# A helical minibinder against L-2-amino-thiazoline-4-carboxylic acid hydrolase

The target was the enzyme L-2-amino-thiazoline-4-carboxylic acid hydrolase, or possibly one domain of it. The site lay on its helices, among aromatic, aliphatic and charged side chains.

Target sequence: MDLAGGSVNAELDDRDVIEYFKRSYRAVDGLWFMKVEERYGFDTALEIDDDVWRVMPKIQARALKSIMNESNGLESLARCFTAKLSLEEFEFASTCDGRCARFVVTRCPWHEIMVRAGRAELNERVGSRICWSELEVWASEFGDGIVPRRDRRICRGDESCEIEFELKNGAEH

Starting sequence of the 64-residue binder: GLTIDEAFRRFATHAAEGAERLAELADRGAPLDEVRDTIVQMIANMGEDLMAFLDAIRRRRRQQ

Predicted structure:
């Protein structure tokens, strides 16, 4: 359908376009999962989701390094991961001291989506697998000597997610 | 780099092509490996388009 008069582009500012992309991306991500699950079961959908989220963080990290003029190393990881969480609308606090970058997440939009869909009982399984795969990839994209850790998880019923990236002894950056 | 409009159009194209491909695979009862590879590729393509969109927004802000 051709939208005449003022065109959709002429009536939308950058914020509107950003919101449209965010909503569209989240919708597509959820829909393919549900369709695979309907046909092949939850375990299979989760395995494929893990494959997706071992690729997507590479794309995100490499793009953010370029966009933000960052390189490898723990401090670059901290700044890029901060940007990723902000863009995905997490609520969190962060610190970085040269050996450890720590993130305390108090609101996870992905958890909220699952709760609203009536699927909170599956959050721990998803969070146990997918979020860990993301953290591993994020760490590896910034250097071999960076190790991810997590302690508390909202998807398990904790009040926050506590995520750390830590330099191992002898690692450069 | 891509403009905001170019990134949007690529995103929409990749989403439509991916959905069409998945429908074809479902109709044929395709092997799970094909379904998985198609999904991974679709999301990766759309992810790259979102990153290009982010870059385009940043470039516009620097020019302002």

All structures and binding outcomes described here were computed rather than measured. Each variant was made from the running best and compared with it, and its edits were carried forward only where stated.

## The binder's hairpin and second helix

The first variant had leucine in place of Ala26 and valine in place of Ile39. Of the two, the starting design and this variant, the better predicted binder was by far the variant, which became the running best. The start could not be placed reliably on the target. Now Leu26 lay against target Lys35, Arg39 and Tyr40, and Val39 against target Trp32 and Ile48. Better nonpolar fit probably helped, although the edits' shares were not separated.

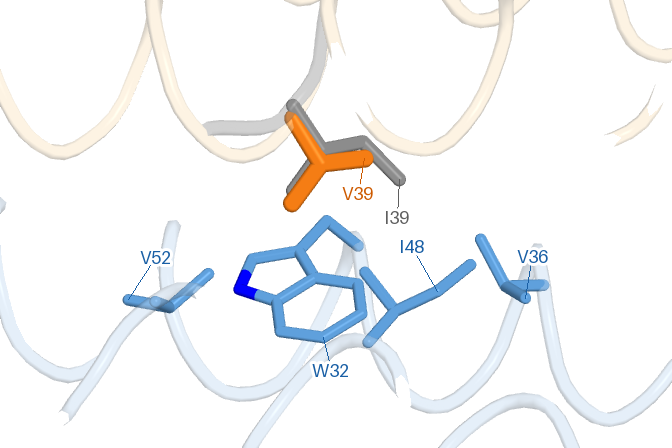
Valine (orange) in place of binder Ile39 (gray), with target Trp32, Val36, Ile48 and Val52 in blue. In every panel, a dashed line is a polar contact in that particular model; only those that persist from model to model count as bonds in the text.

With asparagine in place of Arg36, predicted affinity seemed about the same as that of the running best. Both residues touched target Ile48, and a salt bridge to target Asp51 gave way to a hydrogen bond, which may have compensated.

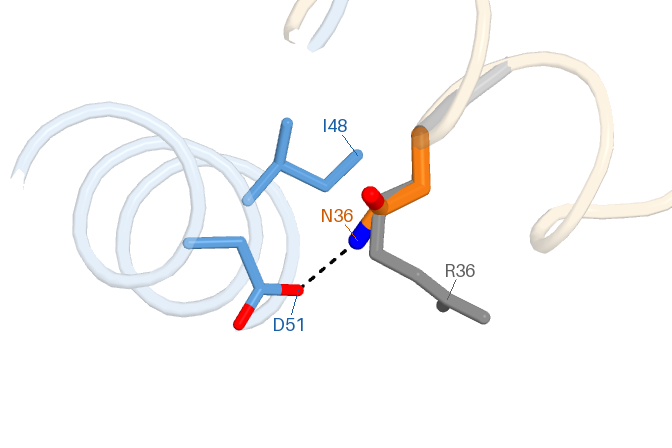
Asparagine in place of binder Arg36, with target Ile48 and Asp51.

Glycine in place of Leu50, together with proline in place of Arg60, greatly weakened modelled binding. Leu50's packing against target Phe21 and Tyr25 disappeared, as did Arg60's marginal contact with target Asp14. Binder Ile43 also lost target Tyr25, and binder Ile57 lost target Asp14. Glycine and proline both tend to destabilize helices, so either could have compounded the lost packing.

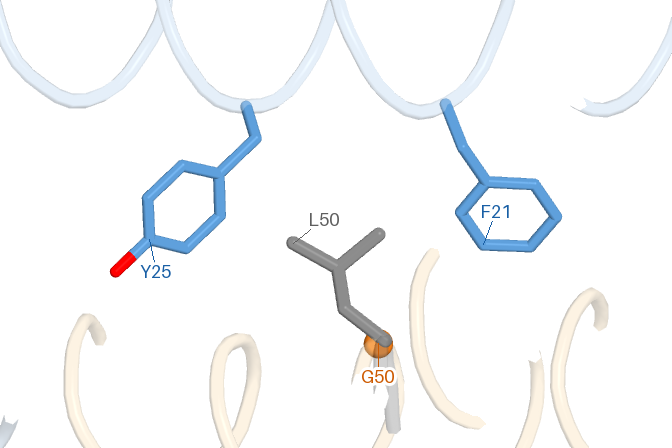
Glycine in place of binder Leu50, with target Phe21 and Tyr25.

Between the running best and a variant with methionine in place of Val40, the predictions strongly preferred the running best. Valine had rested against target Asp51 and Val52, whereas the variant had no dependable placement. The longer side chain probably lacked room.

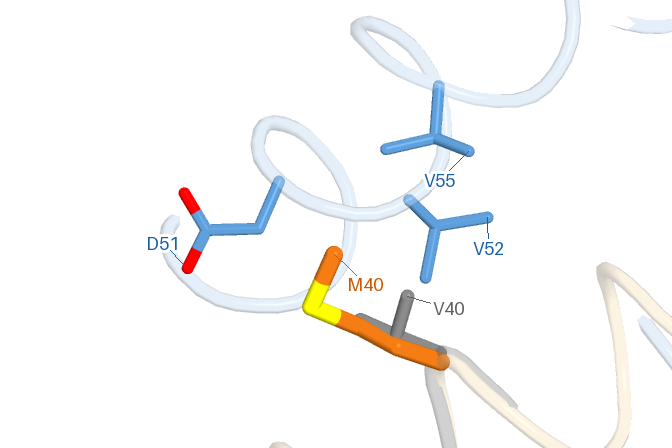
Methionine in place of binder Val40, with target Asp51, Val52 and Val55.

With proline in place of Asp5 and leucine in place of Phe53, computed affinity appeared essentially unchanged. Neither residue at position 5 engaged the target consistently. Leu53 kept target Val17 and Phe21 but gave up target Ile18, which binder Ile57 picked up, perhaps offsetting the loss.

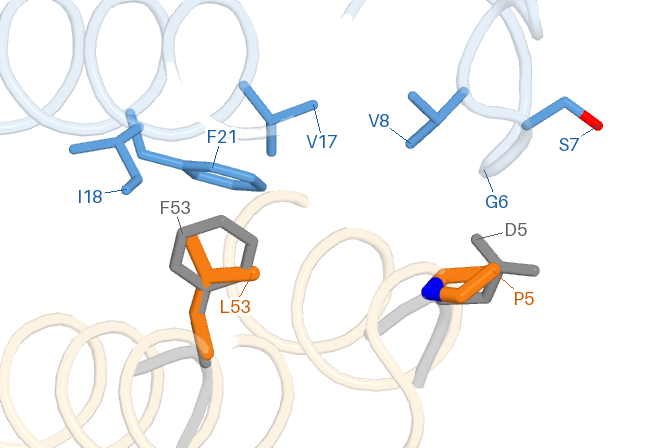
Leucine in place of binder Phe53 and proline in place of binder Asp5, with target Gly6, Ser7, Val8, Val17, Ile18 and Phe21.

Isoleucine in place of Leu50 left predicted binding much as it was. It retained target Tyr25 but not Phe21, while binder Met51 gained target Gln60. A similarly sized nonpolar side chain apparently sufficed.

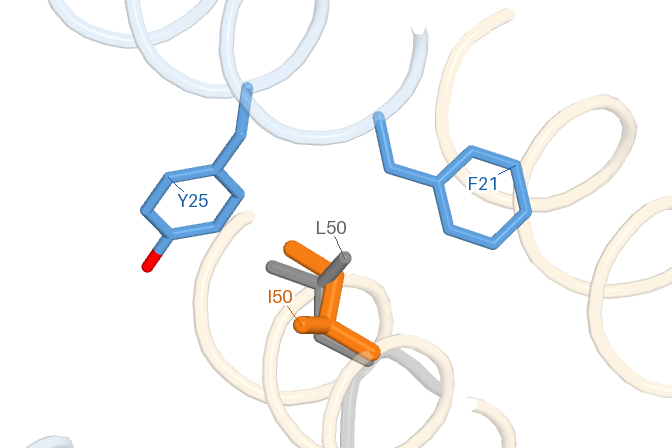
Isoleucine in place of binder Leu50, with target Phe21 and Tyr25.

The next variant had leucine in place of Val39. Of the two designs, the running best was predicted to bind far better. Valine had fitted against target Trp32 and Ile48, but leucine left the binder's position uncertain. Its extra carbon and different branching may not have suited that space.

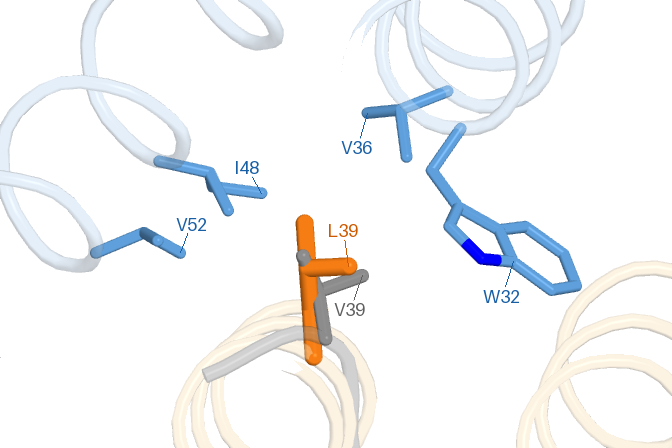
Leucine in place of binder Val39, with target Trp32, Val36, Ile48 and Val52.

With leucine in place of Asp55, expected affinity stayed close to that of the running best. Either residue touched target Ile67, but binder Leu54 lost its own contact there, possibly cancelling any benefit from the added nonpolar surface.

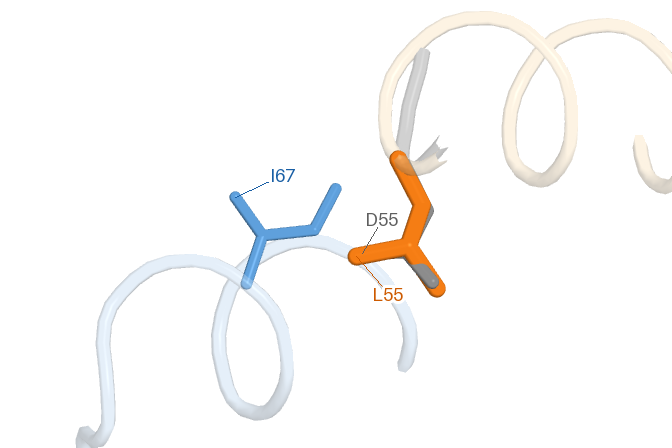
Leucine in place of binder Asp55, with target Ile67.

Isoleucine in place of Val39, combined with valine in place of Gly47, sharply weakened predicted binding. Ile39 still met target Trp32 and Ile48. Val47 pressed against target Tyr25 and Met56, which glycine had only grazed along with target Ile59. Binder Met51 gained target Gln60, but binder Leu26 lost target Tyr40, and binder Ile43 and Met46 lost target Tyr25. Added bulk at either position may have displaced the helices.

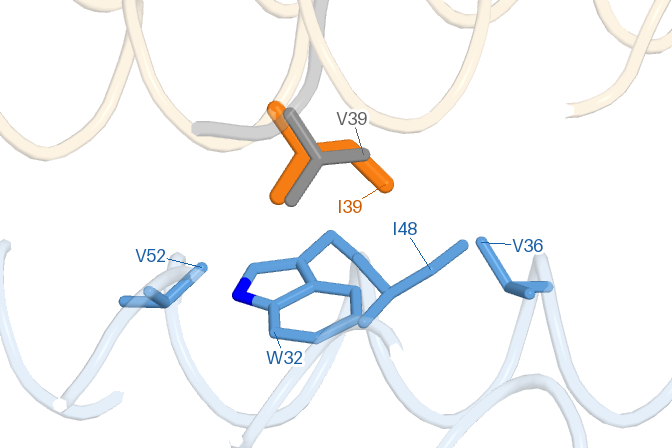
Isoleucine in place of binder Val39, with target Trp32, Val36, Ile48 and Val52.

## The binder's amino end, loop and adjoining helix

Against a variant with methionine in place of Asp5 and valine in place of Ala30, the running best was the better predicted binder. Met5 reached target Leu3, whereas aspartate had lacked a steady partner, and position 30 kept its backbone hydrogen bond to target Tyr40. These contacts did not explain the decline.

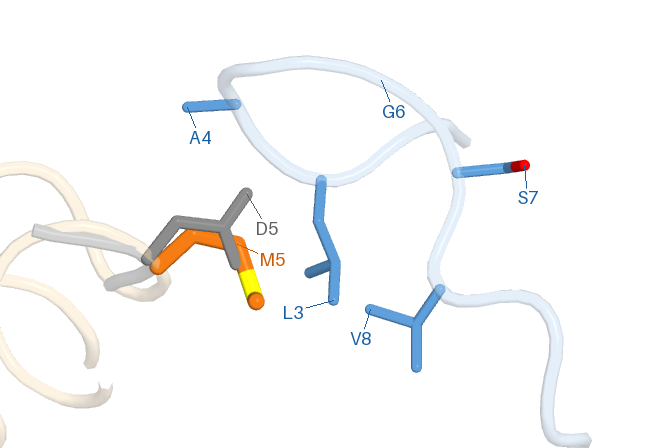
Methionine in place of binder Asp5, with target Leu3, Ala4, Gly6, Ser7 and Val8.

With isoleucine in place of Leu32 and glycine in place of Ala44, modelled affinity seemed about the same. Ile32 preserved the packing against target Tyr40 and Thr44. Ala44 had only brushed target Val55 and Ile59, and glycine still brushed the latter, so there was probably little to lose.

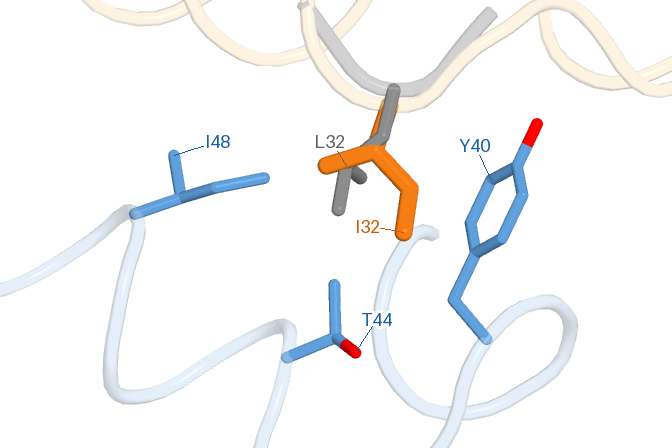
Isoleucine in place of binder Leu32, with target Tyr40, Thr44 and Ile48.

## The target's aromatic face

Asparagine in place of Ile43, together with leucine in place of Phe53, strengthened predicted binding, and both edits entered the running best. Ile43 had packed among target Tyr25, Trp32, Val52 and Met56; Asn43 kept Val52 and hydrogen-bonded to Tyr25. Leu53 held target Phe21 but not Val17 or Ile18, while binder Met51 and Ile57 gained target Gln60 and Ile18, respectively. A compact amide could suit the tyrosine's hydroxyl, and Leu53 had earlier appeared in a neutral pair, but neither edit was tested alone.

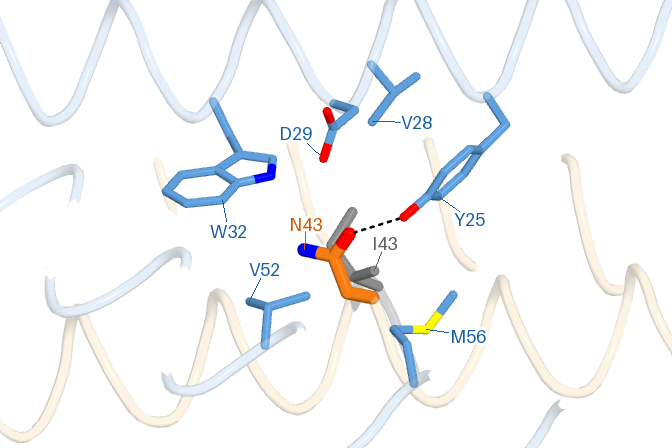
Asparagine in place of binder Ile43, with target Tyr25, Val28, Asp29, Trp32, Val52 and Met56.

The next variant carried alanine in place of Phe8. Of the two designs, it was the better predicted binder and became the running best. Phenylalanine had contacted target Tyr20 and Phe21, while alanine touched only Phe21. The ring may have crowded this surface, although the contacts alone did not account for the gain.

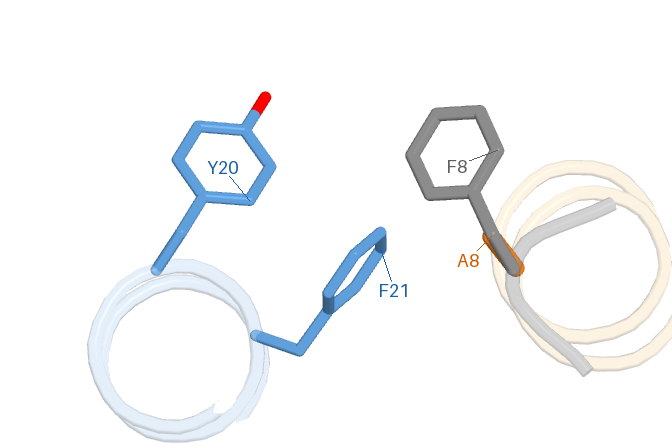
Alanine in place of binder Phe8, with target Tyr20 and Phe21.

With tyrosine in place of Leu22, computed affinity appeared level with that of the running best. Tyrosine stayed against target Trp32, hydrogen-bonded to its backbone and exchanged target Val36 for Lys35. Binder Met42 also gained target Val28. The new interactions may merely have balanced the lost one.

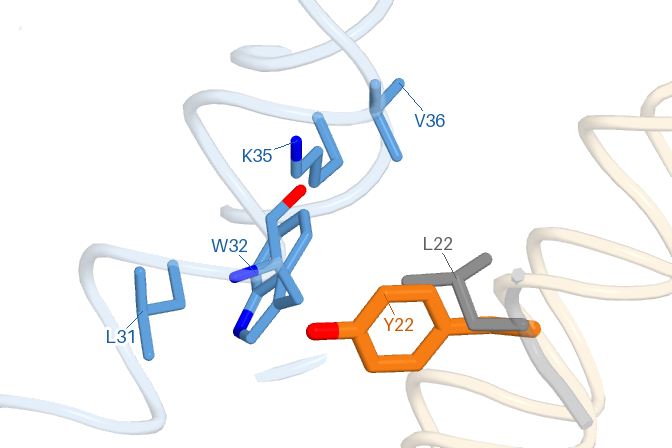
Tyrosine in place of binder Leu22, with target Leu31, Trp32, Lys35 and Val36.

Histidine in place of Asn43, along with glutamate in place of Asp55, weakened modelled binding. Histidine lay against target Tyr25, Trp32, Val52 and Met56 and hydrogen-bonded to target Asp29 and Trp32, but lost asparagine's bond to Tyr25. Position 55 still touched target Ile67. The ring may have been harder to accommodate despite its added contacts, though glutamate could also have contributed.

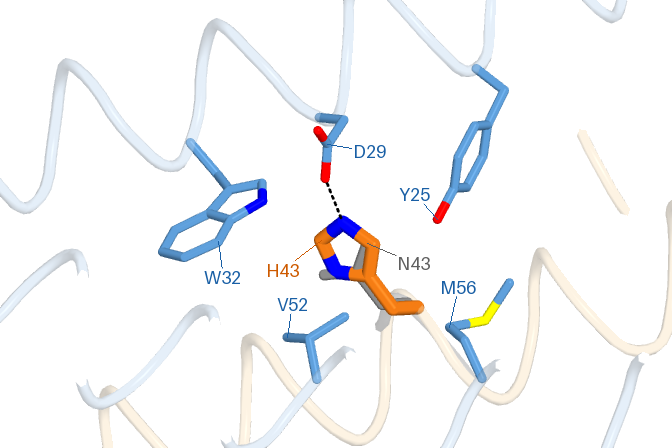
Histidine in place of binder Asn43, with target Tyr25, Asp29, Trp32, Val52 and Met56.

## The target surface from Ile48 to Ile67

Between the running best and a variant with tyrosine in place of Ala23 and tryptophan in place of Arg58, neither was clearly the better predicted binder. Position 23 had no lasting target contact in either. Tryptophan leaned on target Ile67 as arginine had, suggesting little preference between them.

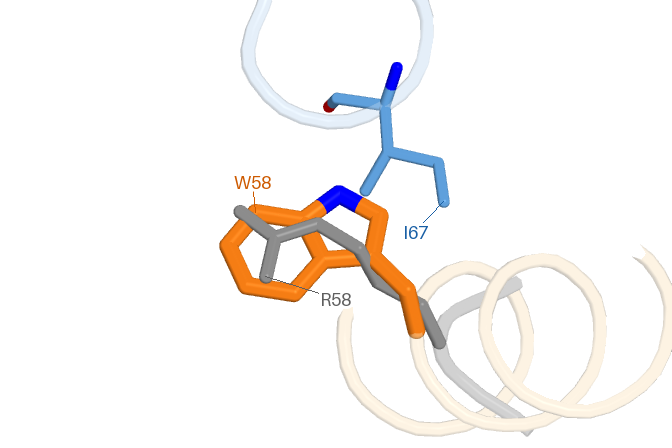
Tryptophan in place of binder Arg58, with target Ile67.

With tyrosine in place of Glu48 and lysine in place of Arg61, predicted affinity seemed little changed. Tyr48 maintained the contact with target Ile59. Lys61 did not reproduce arginine's salt bridge to target Asp14, so that pairing may have contributed little.

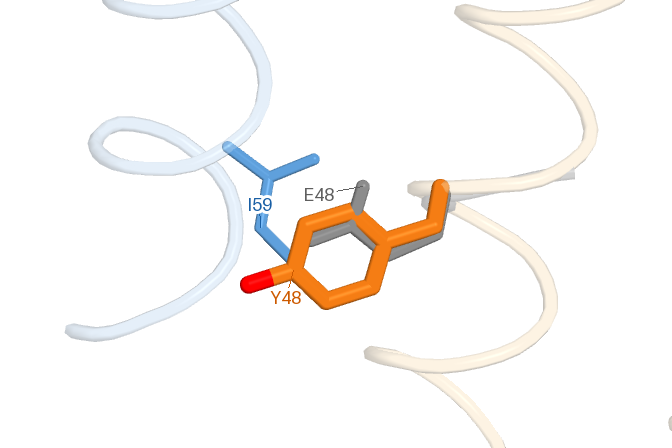
Tyrosine in place of binder Glu48, with target Ile59.

Aspartate in place of Glu48 left computed binding essentially as it was. The shorter acid still reached target Ile59, consistent with a position tolerant of different side chains.

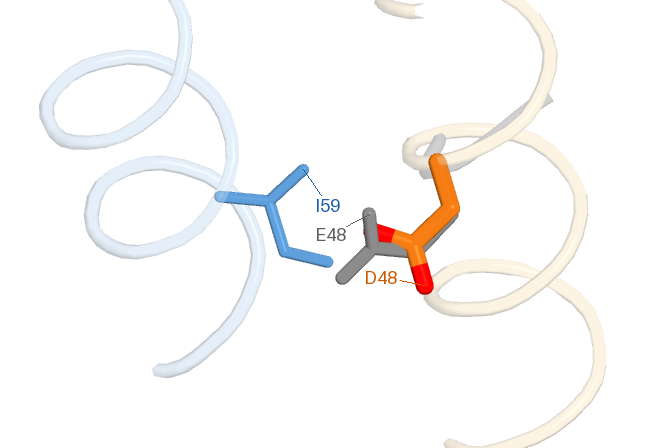
Aspartate in place of binder Glu48, with target Ile59.

Another variant had glutamine in place of Ala30 and methionine in place of Val39. Of the two designs, the running best was expected to bind better. The backbone hydrogen bond from position 30 to target Tyr40 persisted, and Met39 still met target Trp32 and Ile48. Crowding would fit the other results at position 39, but the unchanged contacts did not establish it, and Gln30 could have mattered too.

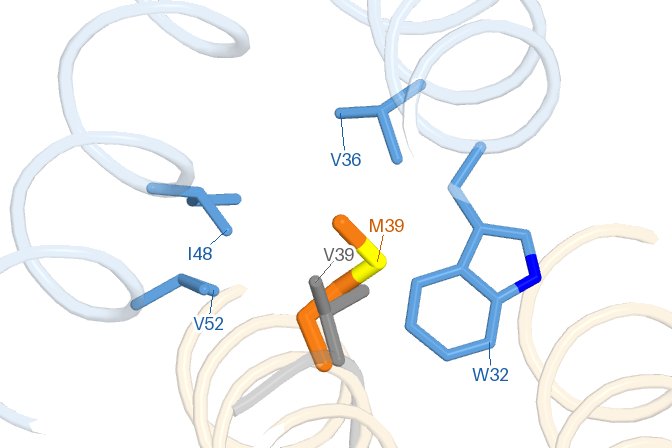
Methionine in place of binder Val39, with target Trp32, Val36, Ile48 and Val52.

## The whole interface

The best design overall had alanine in place of Phe8, leucine in place of Ala26, valine in place of Ile39, asparagine in place of Ile43 and leucine in place of Phe53. It was predicted to bind far better than the start, through a confidently modelled interface.

Final sequence: GLTIDEAARRFATHAAEGAERLAELLDRGAPLDEVRDTVVQMNANMGEDLMALLDAIRRRRRQQ

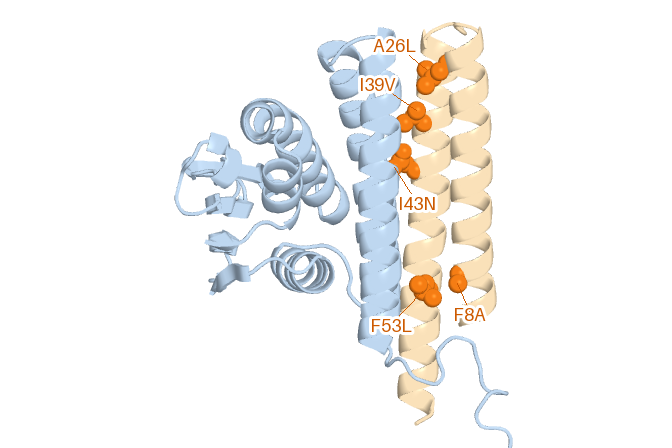
The final complex, with the target in pale blue, the binder in pale orange and side chains that differ from the start as orange spheres.

The predictions favored a largely nonpolar binder face with compact side chains at its center: Val39 against target Trp32 and Ile48, Val40 against target Asp51 and Val52, and a polar Asn43 hydrogen-bonded to target Tyr25. Near the loop, aliphatic Leu26 and Leu32 and the backbone of Ala30 engaged target Tyr40. Binder Phe11, Leu22, Met42, Met46, Leu50 and Leu53 covered the target helix bearing Phe21, Tyr25 and Trp32, where alanine was preferred to phenylalanine at binder position 8. Binder positions 36, 48, 55, 58 and 61 accepted other side chains, even when a salt bridge was lost.

The predictions argued against leucine at binder position 39 and methionine at 40. Less certainly, because the edits came in pairs, they also disfavored other enlargements at 39, added bulk at 30 or 47, histidine at 43, and helix-breaking residues at 50 or 60. Overall, they favored side chains sized to the available space over those that simply made more contacts.